Engineer: The target is a YggU family protein from Dothideomycetes.

Target sequence: MASTTAAIRFMIGKGTKQGQGSIHIACHVRPGGSSKREGITAVTAESIELCVAAQAKEGEANKAVRELIAEVLNVPKSNVEIAKGMKSRDKTVVVRSMPAAKDADEHVEKARNALQNAVAR

Starting minibinder: SFSAAELEAMIRRLLARERFLLKQYRHAFQRLRAAERSGASSSEIRRLRRESSRLQSMIIMIQKRIERLYDALAAQ

Predicted complex (target, then binder):
């Protein structure tokens, strides 16, 4: 059965300043890995697979996920938040302040390419 | 209730419409920004803002519907 779920979507959300949108990234997170193995492990149609070294405590993993995504996408950490899945391995990460004057597909493709280029082996 | 295949087809149709509306929104907002740079009248700028806002509302509605369908699909 084919899936139509997209790992990366451009969204115009409630409370978003007019002219701005956000990128929503469906992530599957494996906490507790070594620091040498932290990173993006795969980019699939349905999810971005991550490994973080952070402790099992949810706050540590969430911080590590935000920092990793911010670094890979080269955006300020303050623009990155966990919108869903704070206590789950399946998290929705939101990157705010994306100009709506640019093509939504360009935002998604730029993010996908950055994540794909960051895949650790 | 809908099957997984029916939900996937519905999602594909809504994603196509979402993409179309996002393109229209981008163009509407570019027109607004151009009018602001050129010093267009207050009434013209208000008109362009209203059109951008209308498109934004339509997009938000479509995006909510897509999310509900993804939730239904995941529950299969």
């Amino acid at each position: 059965m084919a899936s139509t779920t997209a790992a990366i979507r451009f969204m115009i959300g409630k409370g978003t300043k007019q002219g701005q949108g956000s990128i929503h990234i469906a992530c599957h997170v494996r906490p507790g890995g070594s620091s040498k193995r932290e990173g993006i492990t795969a980019v699939t149609a349905e999810s971005i697979e991550l490994c973080v070294a952070a402790q099992a405590k949810e706050g540590e993993a969430n911080k590590a996920v935000r920092e990793l995504i911010a670094e890979v996408l080269n955006v300020p950490k303050s623009n990155v938040e966990i919108a869903k899945g704070m206590k789950s391995r399946d998290k929705t990460v939101v990157v705010r302040s994306m100009p709506a004057a640019k093509d939504a597909d360009e935002h998604v493709e730029k993010a996908r390419n950055a994540l794909q280029n960051a895949v650790a082996r | 209730s809908f099957s997984a295949a029916e939900l996937e087809a519905m999602i594909r149709r809504l994603l196509a419409r979402e993409r179309f509306l996002l393109k229209q929104y981008r163009h509407a907002f570019q027109r607004l920004r151009a009018a602001e740079r050129s010093g267009a009248s207050s009434s013209e700028i208000r008109r362009l803002r209203r059109e951008s806002s209308r498109l934004q509302s339509m997009i938000i509605m479509i995006q909510k519907r897509i999310e509900r369908l993804y939730d239904a699909l995941a529950a299969q």

Analyst: Every structure and binding outcome here is a prediction, with no measurement behind it.

Engineer: Does the binder hold tighter with valine in place of Phe29 and arginine in place of Gln56?

Analyst: Yes, much tighter, by prediction. Arg56 keeps glutamine's contact with target Ile12 and adds hydrogen bonds to target Thr16 and the Gly13 and Thr16 backbones. Its long donor side chain plausibly suits this loop, though Val29, which gives up target Gln18, may contribute. This becomes the template, the design that further mutations build on.

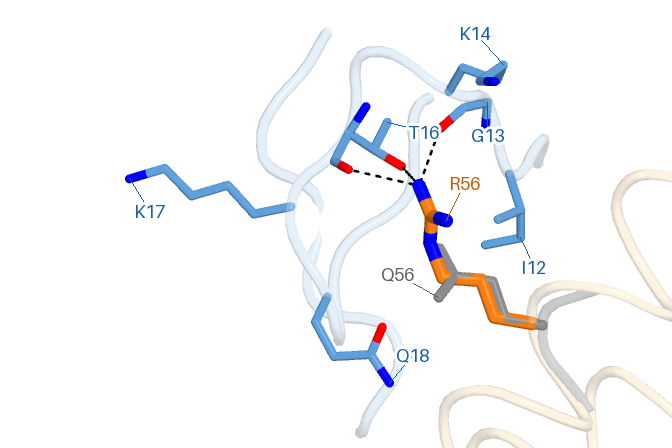
Arginine in place of Gln56 near target Ile12, Gly13 and Thr16, with old side chain gray, new orange and target blue. Throughout, dashed lines are the polar contacts of just the one model drawn; the text goes by what most predictions agree on, which may be fewer bonds.

Engineer: What do leucine in place of Glu8 and valine in place of Leu22 do to complex formation?

Analyst: It is predicted to be strongly disfavoured. Leu8 gains target Thr4, but the shorter Val22 keeps only target Phe10, losing Ile12. Binder Ile60 also leaves Ile12, suggesting looser hydrophobic packing.

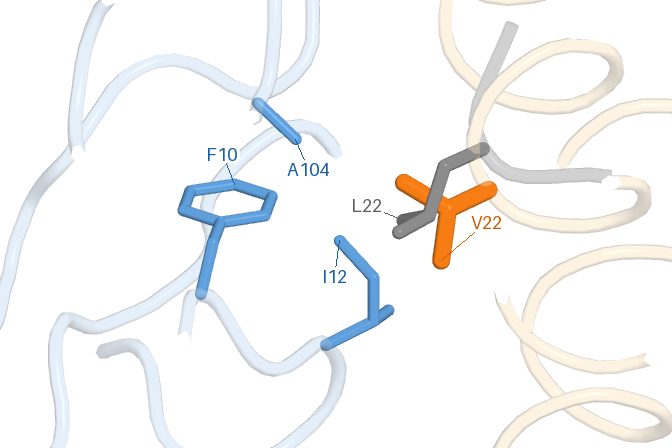
Valine in place of Leu22, with target Phe10 and Ile12.

Engineer: Should affinity rise with leucine in place of Glu18, lysine in place of Tyr25 and leucine in place of Gln63?

Analyst: No; a large decrease is expected, with no reliable placement of the binder. In the template, Glu18 pairs with target Arg9, Tyr25 lies against target Ile12 and Ala100, and Gln63 hydrogen-bonds to the target's Phe10 and Ile12 backbone. Any of these could matter.

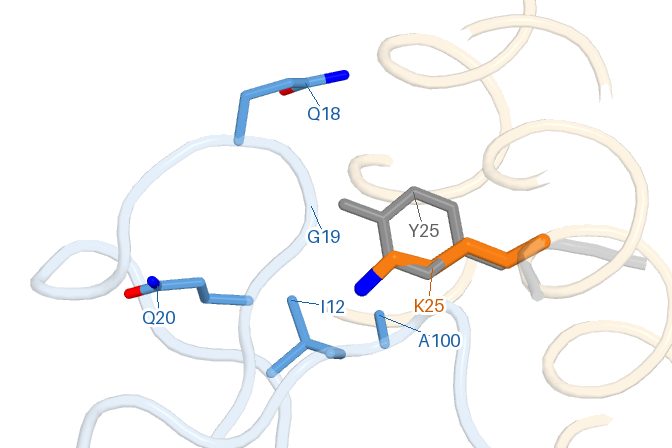
Lysine in place of Tyr25, overlaid on the template's pose, with target Ile12, Gly19 and Ala100.

Engineer: Is binding tighter with threonine in place of Ile60, histidine in place of Gln63 and threonine in place of Ile66?

Analyst: No; predicted binding is far weaker. Thr60 only grazes target Ile12, and His63 keeps the backbone bond to Ile12 but not to target Phe10. Both losses seem likelier causes than Thr66 dropping a faint contact with target Arg9.

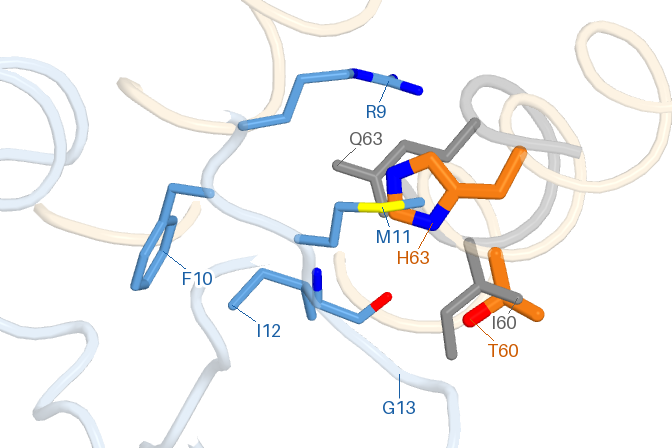
Histidine in place of Gln63 and threonine in place of Ile60, with target Phe10, Met11 and Ile12.

Engineer: Predict the effect of asparagine in place of Val29, phenylalanine in place of Arg33 and valine in place of Ser52.

Analyst: The modelled complex is strongly disfavoured. None of the new residues holds the target steadily. Position 29 loses target Gly19 and Ala101, perhaps because polar asparagine suits them poorly, and valine cannot make serine's hydrogen bond to target Gln18.

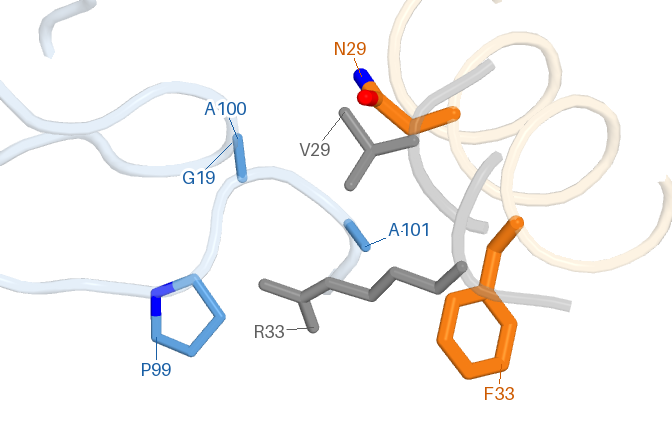
Asparagine in place of Val29 and phenylalanine in place of Arg33, with target Gly19 and Ala101.

Engineer: Is a gain expected from aspartate in place of Ser52 and leucine in place of Ile60?

Analyst: No; a large drop is expected. Asp52 loses the bond to target Gln18, and Leu60 shifts from target Ile12 to Gly13. Branching shape may matter at 60 as much as hydrophobicity.

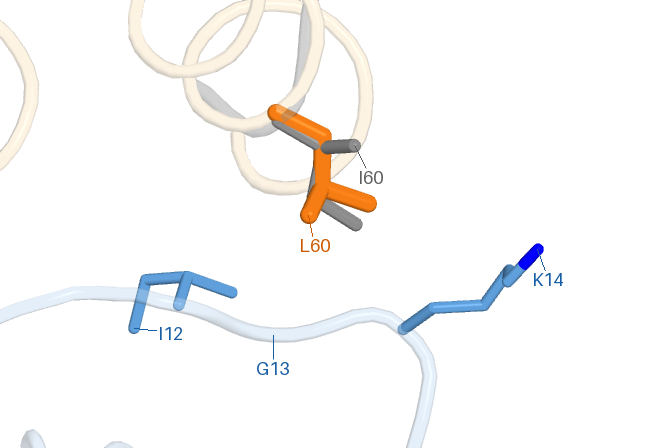
Leucine in place of Ile60, with target Ile12 and Gly13.

Engineer: Does it bind more tightly with tryptophan in place of Glu18 and leucine in place of Gln63?

Analyst: No; binding is predicted to be much weaker, with no dependable pose. Tryptophan lacks the charge to pair with target Arg9, and leucine's side chain cannot hydrogen-bond to the target backbone.

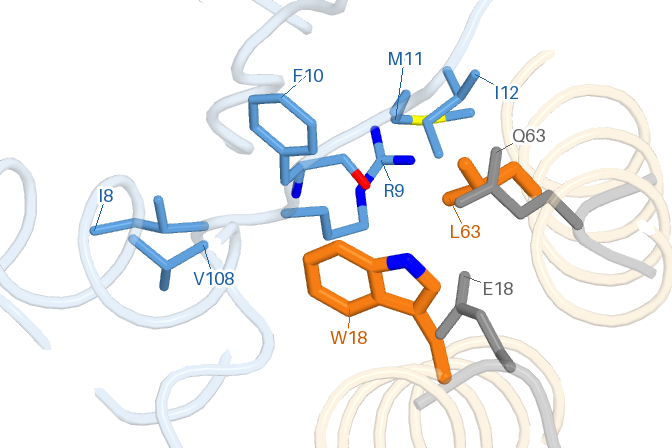
Leucine in place of Gln63 and tryptophan in place of Glu18, with target Arg9, Phe10 and Ile12.

Engineer: How does the complex fare with phenylalanine in place of Val29, glutamate in place of Arg33 and glutamate in place of Arg56?

Analyst: Its formation is predicted to suffer greatly. Phe29 trades target Ala101 for Gln18, and Glu33 stays peripheral. Glu56 still touches target Ile12 but loses the bonds to target Gly13 and Thr16, consistent with that loop preferring a donor.

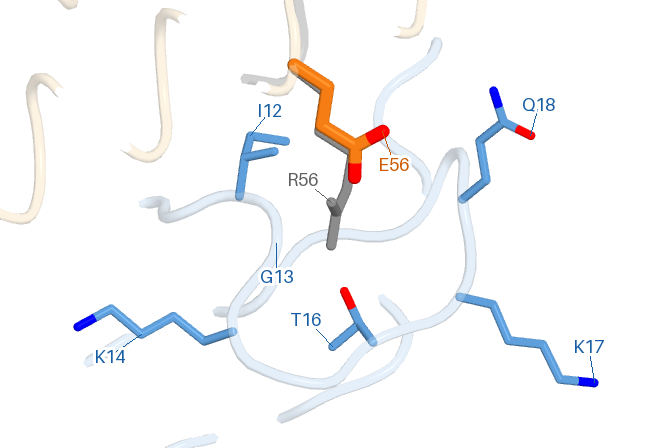
Glutamate in place of Arg56, with target Ile12, Gly13 and Thr16.

Engineer: Should affinity increase with asparagine in place of Arg33, methionine in place of Gln63 and phenylalanine in place of Ile66?

Analyst: No; a steep decrease is expected. Met63 rests against target Met11 and Ile12 without glutamine's backbone bonds, while Asn33 and Phe66 only brush the target. Packing apparently does not make up for those bonds.

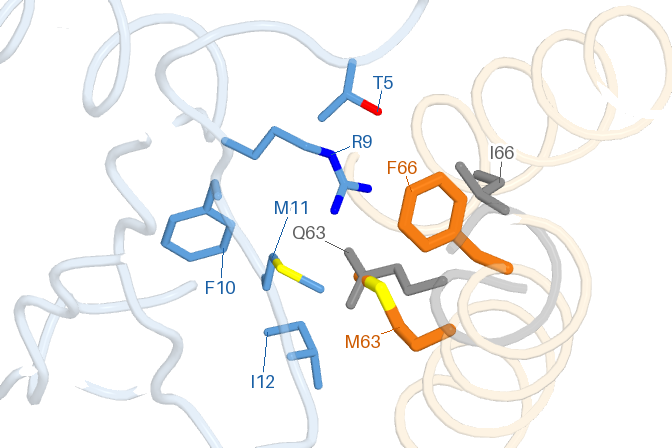
Methionine in place of Gln63 and phenylalanine in place of Ile66, with target Arg9, Met11 and Ile12.

Engineer: Is binding stronger with arginine in place of Glu8, arginine in place of Gln63 and phenylalanine in place of Tyr70?

Analyst: No; it is predicted to be far weaker, and the binder's position is uncertain. Arginine may fit poorly where glutamine meets the target backbone, but without a trustworthy pose the cause stays open.

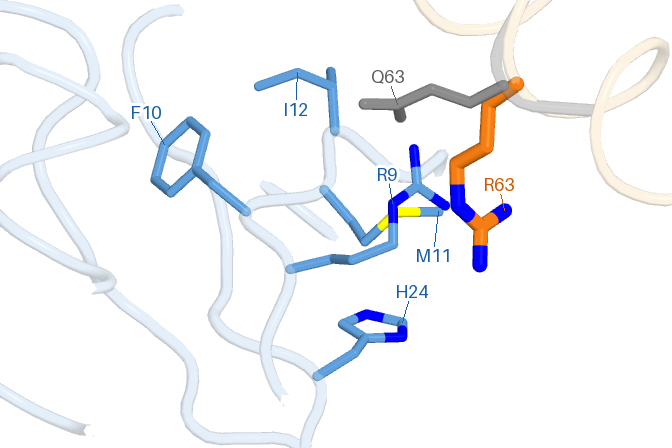
Arginine in place of Gln63, overlaid on the template's pose, with target Arg9, Phe10 and Ile12.

Engineer: What follows from aspartate in place of Ser53, glutamine in place of Arg56 and methionine in place of Tyr70?

Analyst: Complex formation is computed to be strongly disfavoured. Asp53 still bonds to target Gln18, and Met70 keeps target Thr5 but loses Thr4. Gln56 forfeits the bonds to target Gly13 and Thr16, again pointing to arginine's value.

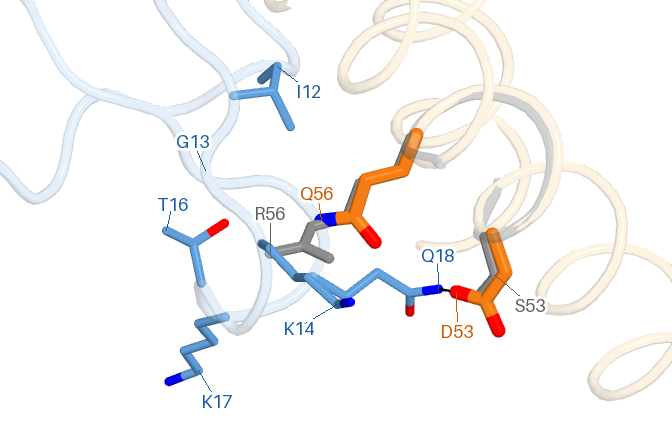
Glutamine in place of Arg56 and aspartate in place of Ser53, with target Gly13, Thr16 and Gln18.

Engineer: Is higher affinity expected with proline in place of Tyr25 and methionine in place of Leu73?

Analyst: No; a large decrease is expected, and no convincing pose emerges. Proline removes the ring lying against target Ile12 and Ala100 and may disrupt the binder's first helix. That seems more serious than altering Leu73, which touches target Ser3.

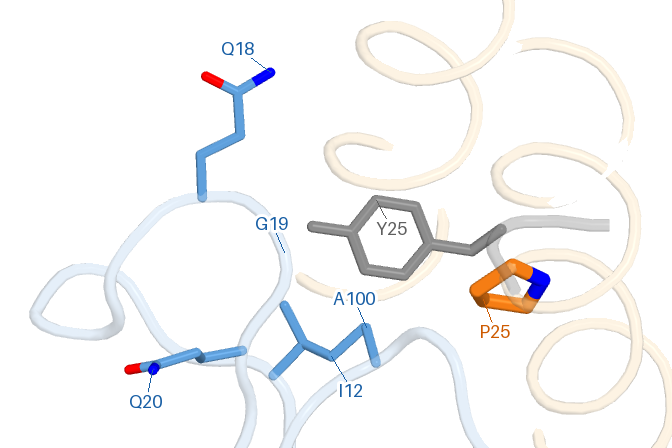
Proline in place of Tyr25, with target Ile12, Gly19 and Ala100.

Engineer: Does binding tighten with tyrosine in place of Arg33, aspartate in place of Gln63 and asparagine in place of Glu67?

Analyst: No; predicted binding is weaker. Tyr33 makes only glancing contact. Asp63 gains a salt bridge to target Arg9 but loses the bond to target Phe10's backbone, and Asn67 loses the salt bridge to target Lys84. The new pairing apparently falls short of compensating.

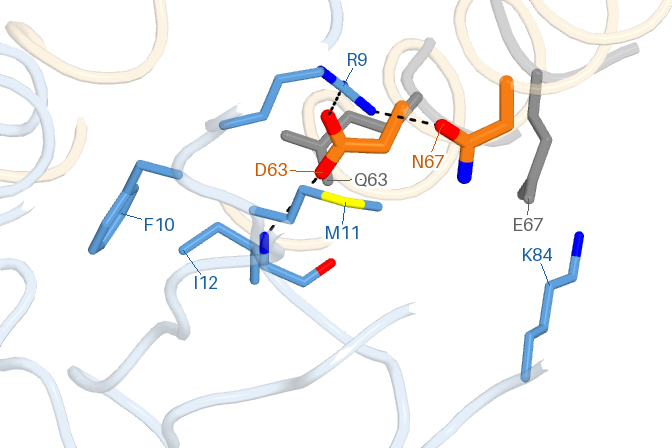
Aspartate in place of Gln63 and asparagine in place of Glu67, with target Arg9, Phe10 and Lys84.

Engineer: Predict the outcome of isoleucine in place of Val29, alanine in place of Ser52 and glutamine in place of Met58.

Analyst: Complex formation is predicted to be favoured. The longer Ile29 reaches target Gln18 while keeping Gly19 and Ala101. Ala52 gives up its bond to Gln18, but binder Tyr25 and Arg33 now bond to that residue, so Ser52 looks dispensable. Position 58 has no steady target contact either way. All these mutations enter the template.

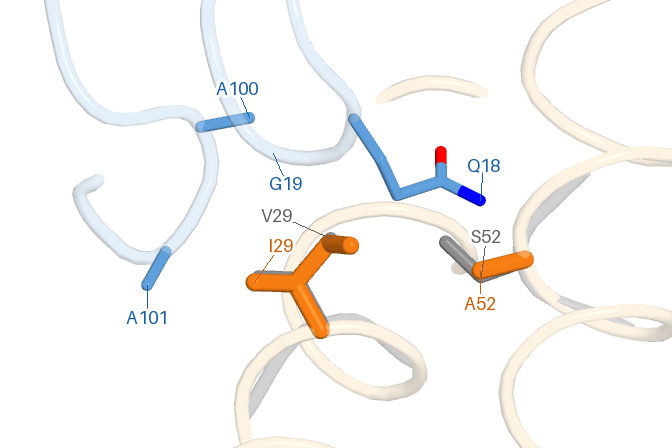
Isoleucine in place of Val29 and alanine in place of Ser52, with target Gln18, Gly19 and Ala101.

Engineer: Should affinity rise with methionine in place of Leu15, valine in place of Ile59 and methionine in place of Tyr70?

Analyst: Yes, an increase is expected. Met15, formerly a leucine grazing target Arg9, settles against target Thr4, as does binder Ile11. Met70 moves from target Thr4 and Thr5 to Arg9, and Val59 retains target Ile12. Flexible methionines may fit this edge better, though no mutation is isolated. The template takes them all.

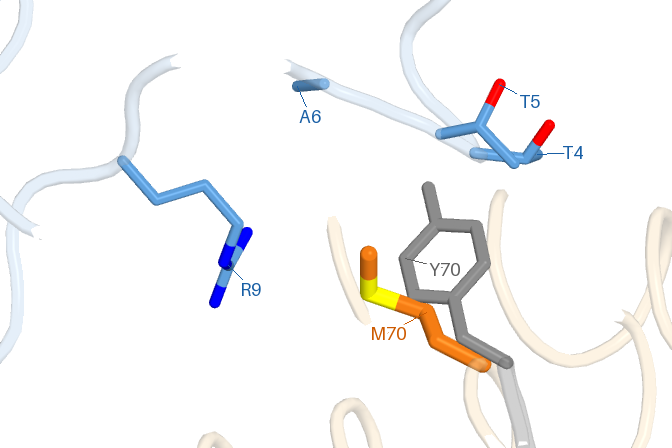
Methionine in place of Tyr70, with target Thr4, Thr5 and Arg9.

Engineer: Is binding tighter with arginine in place of Glu18, tyrosine in place of Ile29 and valine in place of Gln63?

Analyst: No; modelled binding is far weaker. The binder relocates, with Arg18 at target Ala120, Tyr29 at target Ala45 and Arg112, and Val63 at target Thr41. Reversing the charge opposite target Arg9 and removing glutamine's backbone bonds could both undermine the original pose.

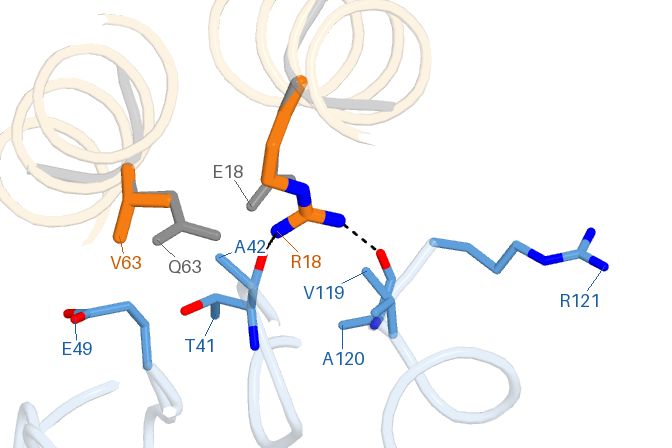
Valine in place of Gln63 and arginine in place of Glu18, with the old binder overlaid on the new pose near target Thr41 and Ala120.

Engineer: How do alanine in place of Glu8, valine in place of Ile29 and alanine in place of Gln63 affect the complex?

Analyst: Its formation is predicted to be disfavoured. Ala8 scarcely reaches target Thr4, Val29 loses target Gln18, and Ala63 makes no backbone bonds. Extra packing elsewhere apparently cannot offset this.

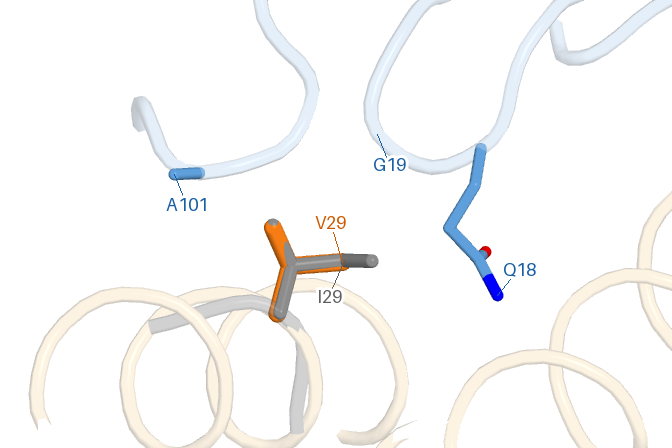
Valine in place of Ile29, with target Gln18, Gly19 and Ala101.

Engineer: Which design is best overall?

Analyst: The template carrying Met15, Ile29, Ala52, Arg56, Gln58, Val59 and Met70, predicted to bind far better than the start.

Final sequence: SFSAAELEAMIRRLMARERFLLKQYRHAIQRLRAAERSGASSSEIRRLRREASRLRSQVIMIQKRIERLMDALAAQ

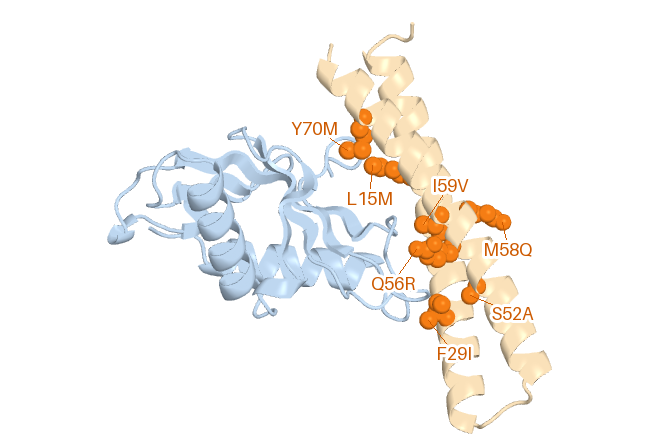
The final complex, target pale blue and binder pale orange, with side chains that differ from the start as orange spheres.

Engineer: What does this target want from a binder?

Analyst: The predictions favour surrounding target Ile12 with binder Tyr25, Ile60 and valine or isoleucine at 59, with Leu22 against target Phe10. They favour hydrogen bonds to the target backbone from Gln63 and Arg56, an acid at 18 facing target Arg9, and a medium-sized hydrophobic residue at 29 against target Gln18, Gly19 and Ala101. Methionines at 15 and 70 appear to suit target Thr4 and Arg9.

They argue against replacing Gln63 or Arg56, removing Tyr25's ring or Glu18's charge, shortening Leu22 and reshaping Ile60. Since every trial combines mutations, each single-position preference remains an inference.